User: A phenylalanine stands out at this site on a STAS domain-containing protein from Coxiellaceae. How does the minibinder meet it?

Target: MTSNVFKVSGAITFETALALRKRGDRWIEKEKDILVDFQAVDQCNSAGLAVMTAWLRKAKRLNKSIGFIKIPSSLRVIAAVCGMTEILGIE

Starting binder: SKARDMRRKRRALTAGRRYVRQSKIVSKLGGKASKKQLKKLIKLQKQKVKAEIEYLDSPDDDN

Predicted structure:
């Protein structure tokens, strides 16, 4: 494995988002280069974009690199509608 | 601050309800929703995301 991969699974909703944010925060604090893998996410809404934004800002504050891969199409659509694809580094 | 976090959570929940209400309207119309109704849906989606960011990017720790 080329970098430290934080795997996310299950549902990302407003109710699950804070706990998820905190789990990812611990990965960002611990690792220098972080890759977040969404392959096992089976349901998500705009709360996913908010969590990703929080992680991105934390990584930047700590001068660390973060990337997002295998993002569900539903979340990519919401990101596009909200004009967030470039900021989050997704297409 | 606990009070500030609760205010942000409440704003995010309110924004979510506004989005869901508009989403149901547009969904019931299928392909017949007006351009104005679709623009409102996009606006509410953006407002929901913004409020969620303000809540989730909060902290006790720093910002």
């Amino acid at each position: 494995m080329t970098s430290n991969v934080f795997k996310v699974s299950g549902a990302i909703t407003f109710e699950t988002a804070l706990a998820l944010r905190k789990r990812g925060d611990r990965w960002i604090e611990k690792e220098k280069d972080i890759l977040v893998d969404f392959q096992a996410v089976d349901q998500c809404n705009s709360a996913g974009l908010a969590v990703m934004t929080a992680w991105l800002r934390k990584a930047k504050r700590l001068n660390k690199s973060i990337g997002f891969i295998k993002i569900p199409s539903s979340l990519r659509v919401i990101a596009a509608v909200c004009g967030m694809t470039e900021i989050l580094g997704i297409e | 601050s606990k009070a500030r976090d609760m205010r942000r959570k409440r704003r995010a929940l309110t924004a979510g309800r506004r989005y869901v209400r508009q989403s149901k309207i547009v969904s019931k119309l299928g392909g017949k929703a007006s351009k104005k109704q679709l623009k409102k849906l996009i606006k509410l989606q953006k407002q929901k995301v913004k409020a969620e960011i303000e809540y989730l990017d909060s902290p006790d720790d720093d910002n």

Advisor: The complexes here are computer models, and every binding outcome is predicted from them rather than measured. Target Phe14 lies against Lys9, Ala12 and Leu13 of the binder's first helix and Glu52 and Tyr55 of its second. That second helix runs from a nonpolar patch of the target (Ile78, Val81, Cys82) past Ser46 and Ala50 to Arg21 and Arg57. Each mutant is made from, and compared with, the best design so far, the incumbent.

User: What does Glu52→Ile do to the binder?

Advisor: It ranks far worse. Glutamate hydrogen-bonds to target Ser46 and the backbone of Ala47. Isoleucine still touches target Phe14 and Ala47 and adds Ala50, but its side chain cannot hydrogen-bond, which probably leaves those polar groups covered without a partner.

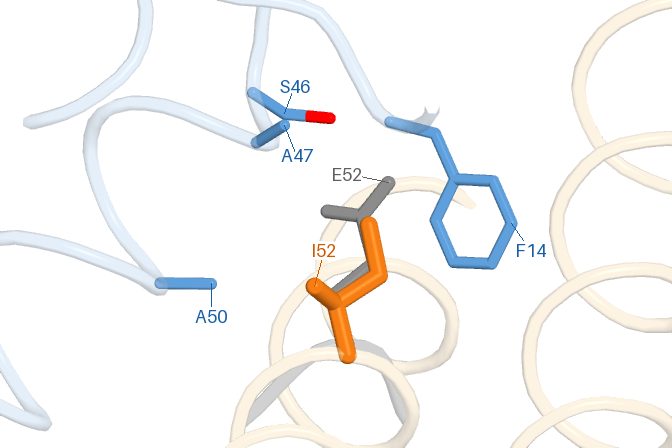
Binder Glu52→Ile, with the old side chain gray, the new one orange, and target Phe14, Ser46, Ala47 and Ala50 blue. Each close-up shows one of several predicted models, with close polar atoms joined by dashes; a bond that most other predictions lack is treated as absent in the text.

User: And Ala12→Leu/Leu13→Tyr in the first helix?

Advisor: This mutant scores far below the incumbent. Both original residues rest against target Phe14, and with the larger pair the binder cannot be placed reliably. Crowding is plausible, but neither replacement can be singled out.

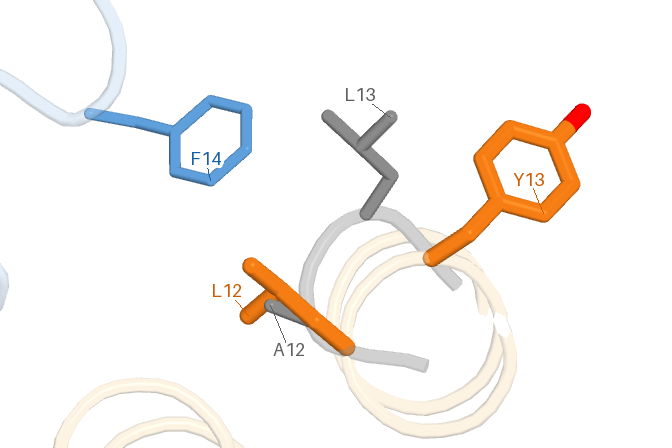
Binder Ala12→Leu/Leu13→Tyr beside target Phe14.

User: What about Leu56→Phe, near the end of the second helix?

Advisor: It ranks about the same, so leucine stays. Both residues touch target Ala17, Leu18 and Ala50 and make a backbone hydrogen bond to Arg21. The ring also reaches target Phe14, with no evident net benefit.

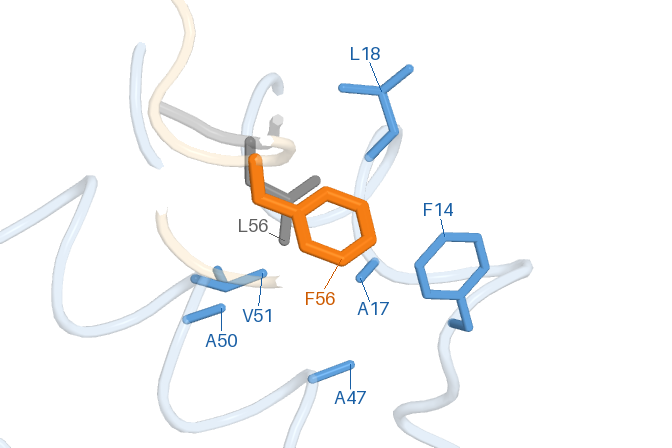
Binder Leu56→Phe among target Phe14, Ala17, Leu18 and Ala50.

User: And Leu56→Asp?

Advisor: It is predicted to impair binding severely, and the model finds no dependable arrangement for the complex. The nonpolar surface that accepts leucine or phenylalanine probably cannot repay the cost of stripping water from a carboxylate.

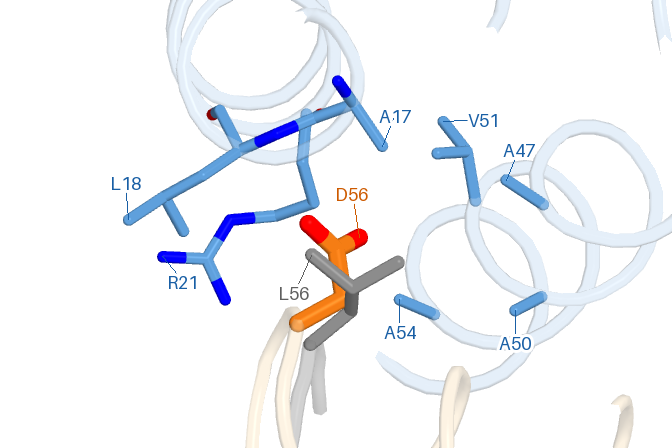
Binder Leu56→Asp, laid onto the earlier design's pose, with target Ala17, Leu18, Arg21 and Ala50.

User: How does Ile53→Thr fare?

Advisor: It ranks worse. Isoleucine spans target Ala50 and Thr53, whereas the smaller, more polar threonine keeps only the latter. Reduced nonpolar coverage is the likely cost.

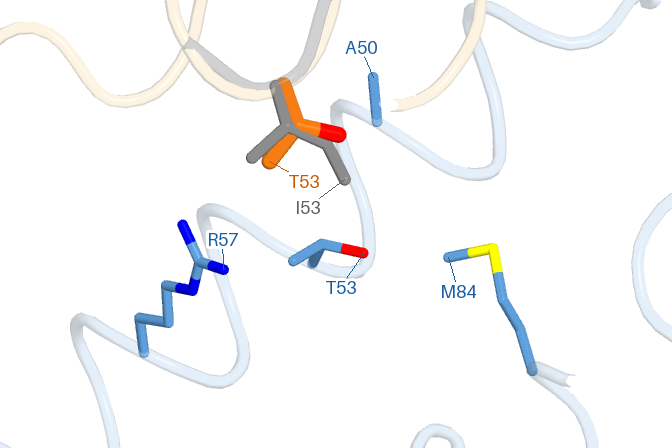
Binder Ile53→Thr with target Ala50, Thr53, Arg57 and Met84.

User: What happens with Lys9→Pro/Ile42→Val?

Advisor: The pair scores below the incumbent. Binder position 9 still meets target Phe14, and position 42 still meets target Val81. Proline may disturb the first helix, since it lacks a backbone amide hydrogen, but the shorter valine could also contribute.

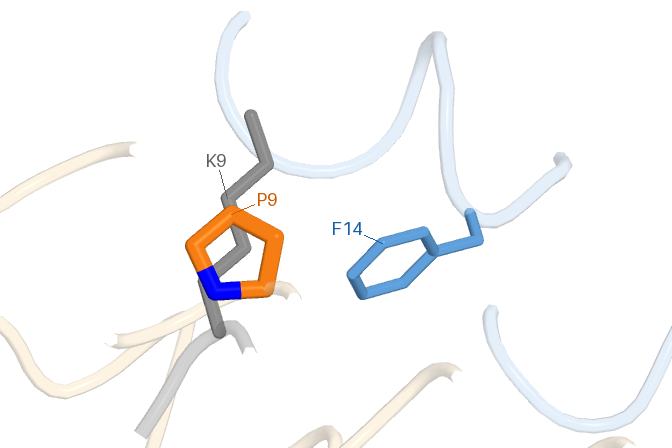
Binder Lys9→Pro beside target Phe14.

User: And Gln45→Leu in the second helix?

Advisor: It ranks better and becomes the incumbent, so Leu45 carries forward. Both side chains lie against target Ile78 and Cys82. With the partners unchanged, the gain probably comes from chemistry: leucine covers this nonpolar patch without burying a polar amide.

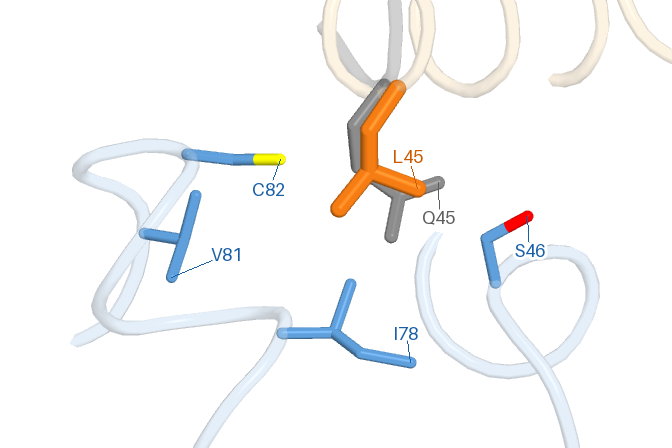
Binder Gln45→Leu with target Ser46, Ile78, Val81 and Cys82.

User: What does Glu52→Asn/Ser58→Tyr do?

Advisor: It ranks far worse. The shorter asparagine only grazes the target and loses the hydrogen bonds to Ser46 and Ala47. Tyrosine merely brushes target Arg21 and Arg61, and serine's backbone bond to Arg21 disappears. The earlier isoleucine mutant makes binder position 52 a suspect, though this pair does not separate the effects.

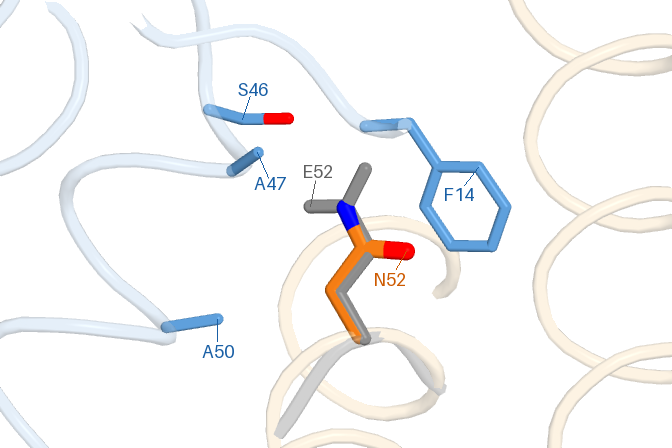
Binder Glu52→Asn with target Phe14, Ser46, Ala47 and Ala50.

User: How about Val49→Gln?

Advisor: It scores far below the incumbent. Valine sits against target Cys82 and Met84, and glutamine keeps both while adding target Ser46 and Leu49. It forms no hydrogen bond with them, however, so it may be pressing an unsatisfied amide into a tight, largely nonpolar space.

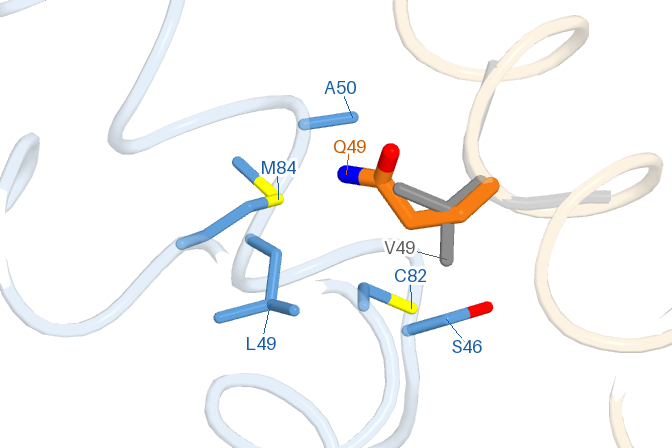
Binder Val49→Gln among target Ser46, Leu49, Cys82 and Met84.

User: And Asp62→Asn, in the binder's tail?

Advisor: The ranking is essentially unchanged, and the incumbent stays. Neither residue makes lasting contact with the target, so this charge seems to matter little.

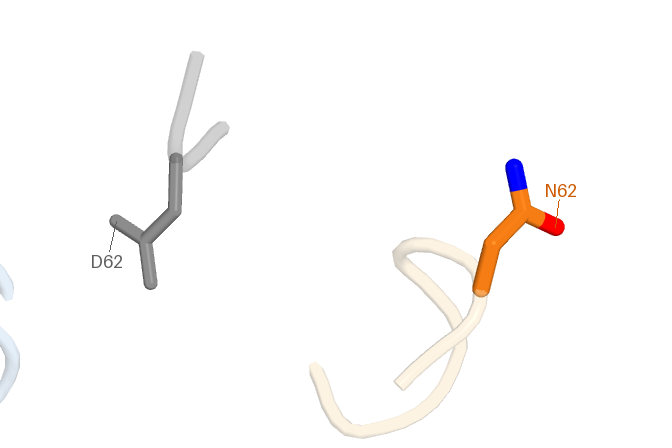
Binder Asp62→Asn, with the old binder laid onto the new pose and no target residue near enough to draw.

User: What about Leu13→Ile?

Advisor: It scores about level and is not kept. Either isomer offers target Phe14 a nonpolar surface, and the different branching appears to be tolerated.

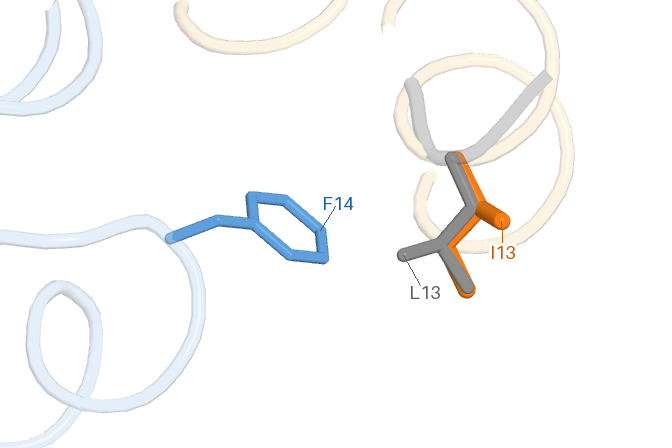
Binder Leu13→Ile beside target Phe14.

User: How does Lys50→Ala/Asp57→Thr compare?

Advisor: It ranks about the same, leaving the incumbent in place. Binder position 50 has no steady partner in either form. At binder position 57, a salt bridge to target Arg57 gives way to a hydrogen bond and packing with that arginine, which may compensate.

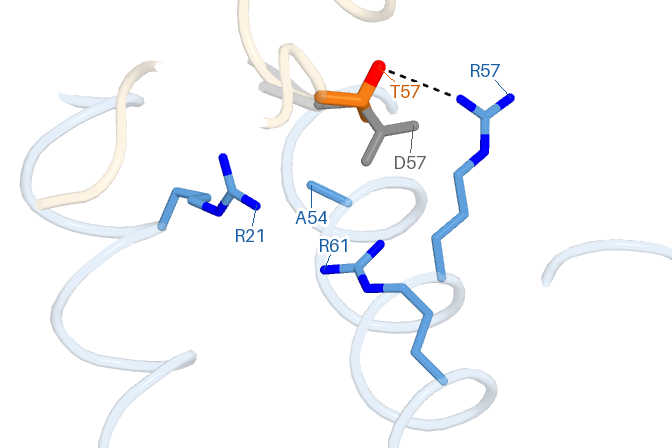
Binder Asp57→Thr with target Arg21, Ala54, Arg57 and Arg61.

User: And Leu56→Phe/Pro59→Ala?

Advisor: This mutant is predicted to improve binding, and both replacements join Leu45 in the new incumbent. The ring again adds target Phe14. Where proline had no stable contact, the Ala59 backbone hydrogen-bonds to target Arg21, and binder Asp60 gains a salt bridge to target Lys22, although some second-helix packing is lost. Phe56 alone was neutral in the starting design, so removing proline may let the tail settle onto the target. Ala59 is not tested alone, however, and the two may cooperate.

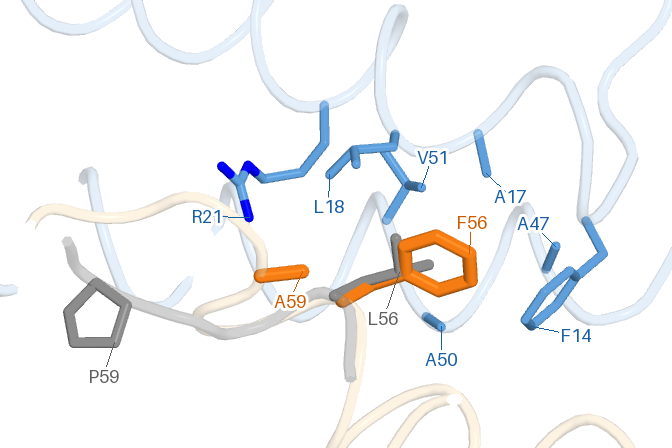
Binder Leu56→Phe/Pro59→Ala with target Phe14, Ala17, Leu18, Arg21 and Ala50.

User: What comes of Ile42→Tyr/Asp57→Tyr?

Advisor: It ranks far worse. Binder Tyr42 leans on target Val81, which isoleucine now only skims, and binder Tyr57 lies against target Ala54 and Arg57. But the salt bridge to Arg57 goes, as do those from the tail to target Lys22 and Arg21. Extra packing apparently cannot make up for them, though the responsibility of each tyrosine is unresolved.

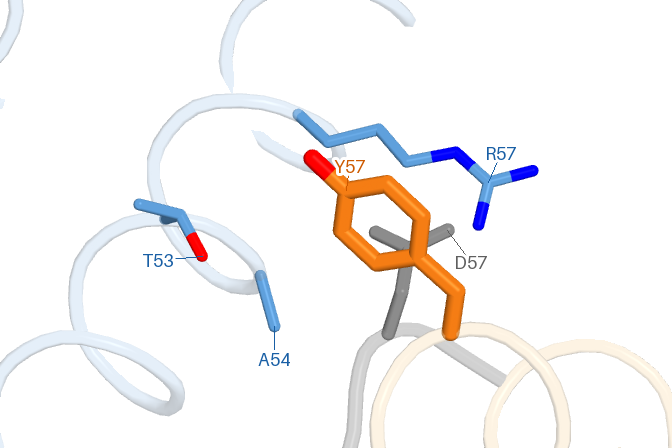
Binder Asp57→Tyr with target Thr53, Ala54 and Arg57.

User: And Asp60→Ala?

Advisor: It scores below the incumbent. Aspartate rests on target Leu18 and pairs with Lys22, while alanine touches only Arg21. The backbone bond from binder Ala59 to target Arg21 also vanishes, suggesting that the aspartate helps hold the tail in position.

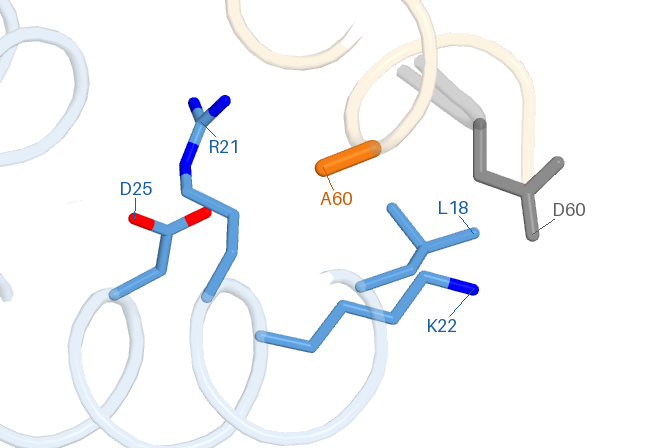
Binder Asp60→Ala with target Leu18, Arg21, Lys22 and Asp25.

User: What does Met6→Arg do in the first helix?

Advisor: It ranks about level and is not carried forward. Neither side chain engages the target steadily. Some contacts elsewhere drop out, including binder Asp61's bridge to target Arg21, so the contacts do not readily explain the tie.

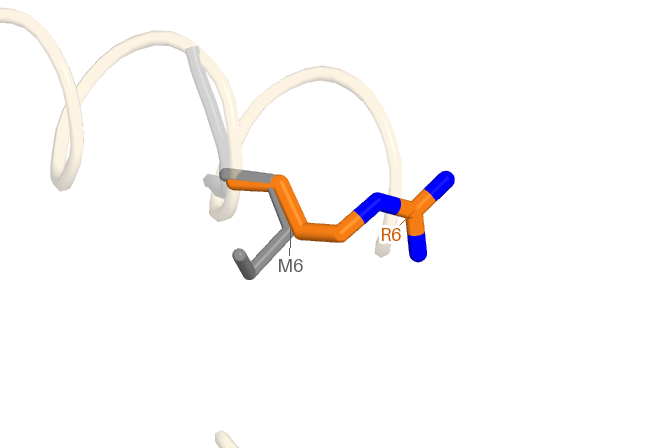
Binder Met6→Arg, with no target residue close enough to show.

User: How about Lys46→Arg?

Advisor: It scores about the same, so lysine remains. Both touch target Cys82. Arginine adds a hydrogen bond to the backbone of target Val81, while binder Phe56 loses touch with target Ala50, and these changes may offset each other.

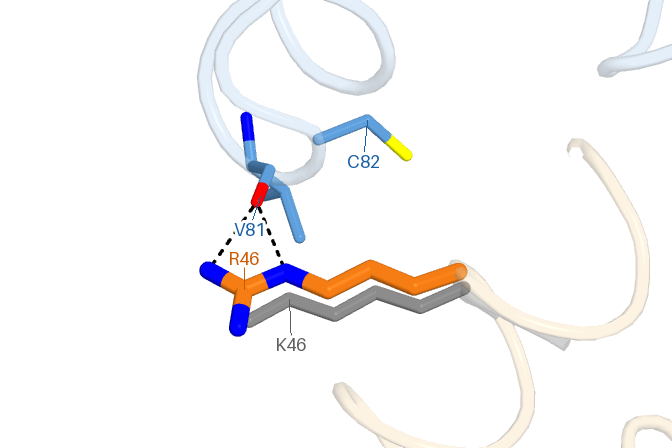
Binder Lys46→Arg beside target Val81 and Cys82.

User: And Lys46→Arg/Asp61→Leu?

Advisor: This pair is predicted to impair binding. Arginine makes the same contacts as it does alone, where it is neutral, which points to Leu61. The leucine lies against target Leu18, Arg21 and Lys22 and removes a like charge near target Asp25. However, binder Asp61's bridge to Arg21 is lost along with Asp60's to Lys22, and those pairings seem to be worth more.

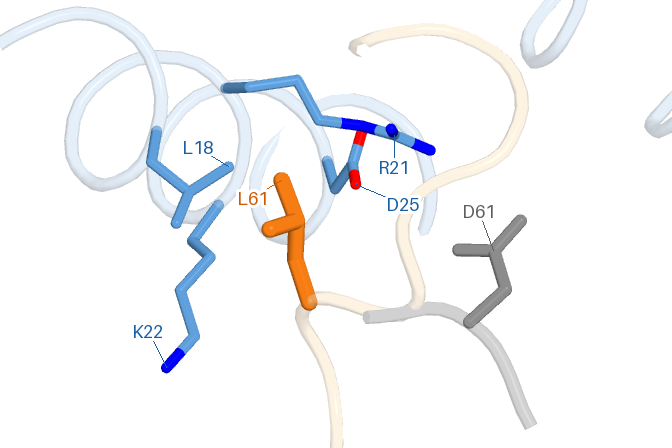
Binder Asp61→Leu, with the old binder laid onto the new pose, near target Leu18, Arg21, Lys22 and Asp25.

User: Which design is best overall?

Advisor: The one carrying Gln45→Leu/Leu56→Phe/Pro59→Ala. It ranks better than the start, and its interface is modelled with confidence.

Final binder: SKARDMRRKRRALTAGRRYVRQSKIVSKLGGKASKKQLKKLIKLLKQKVKAEIEYFDSADDDN

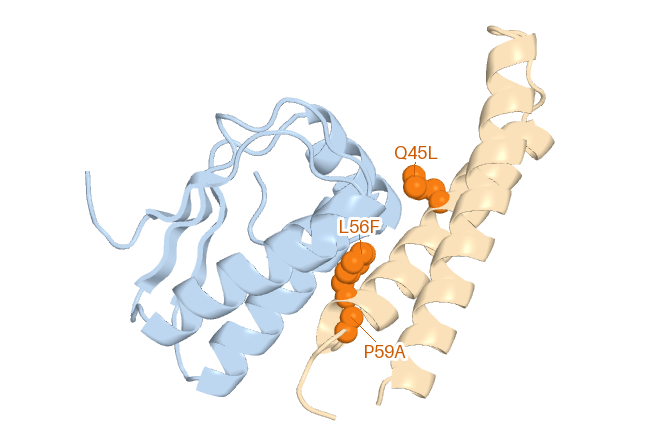
The whole final complex, with the target pale blue, the binder pale orange, and side chains that differ from the start as orange spheres.

User: What does this target want from a binder?

Advisor: The predictions favor a largely nonpolar helix face with a polar anchor, binder Glu52, bonded to target Ser46 and the Ala47 backbone. Around it, they favor binder leucine at 45 by target Ile78, compact valine at 49 by target Cys82, isoleucine at 53 over target Ala50, and leucine or phenylalanine at 56 by target Ala17 and Leu18. Binder positions 9, 12, 13 and 55 help enclose target Phe14, with leucine or isoleucine acceptable at 13.

At the target's basic edge, they favor binder Asp60 and Asp61 facing Lys22 and Arg21, an arrangement seen with Phe56 and Ala59 together. Binder position 57 appears to suit a small polar partner for target Arg57.

They disfavor polar replacements at binder positions 49, 53 and 56, and the loss of Glu52, Asp60 or Asp61. Less certainly, since the evidence comes from paired replacements, they argue against proline in the first helix and extra bulk at 12 and 13 or at 42 and 57. Touching more of this target is not enough when the side chain's chemistry does not match the surface it meets.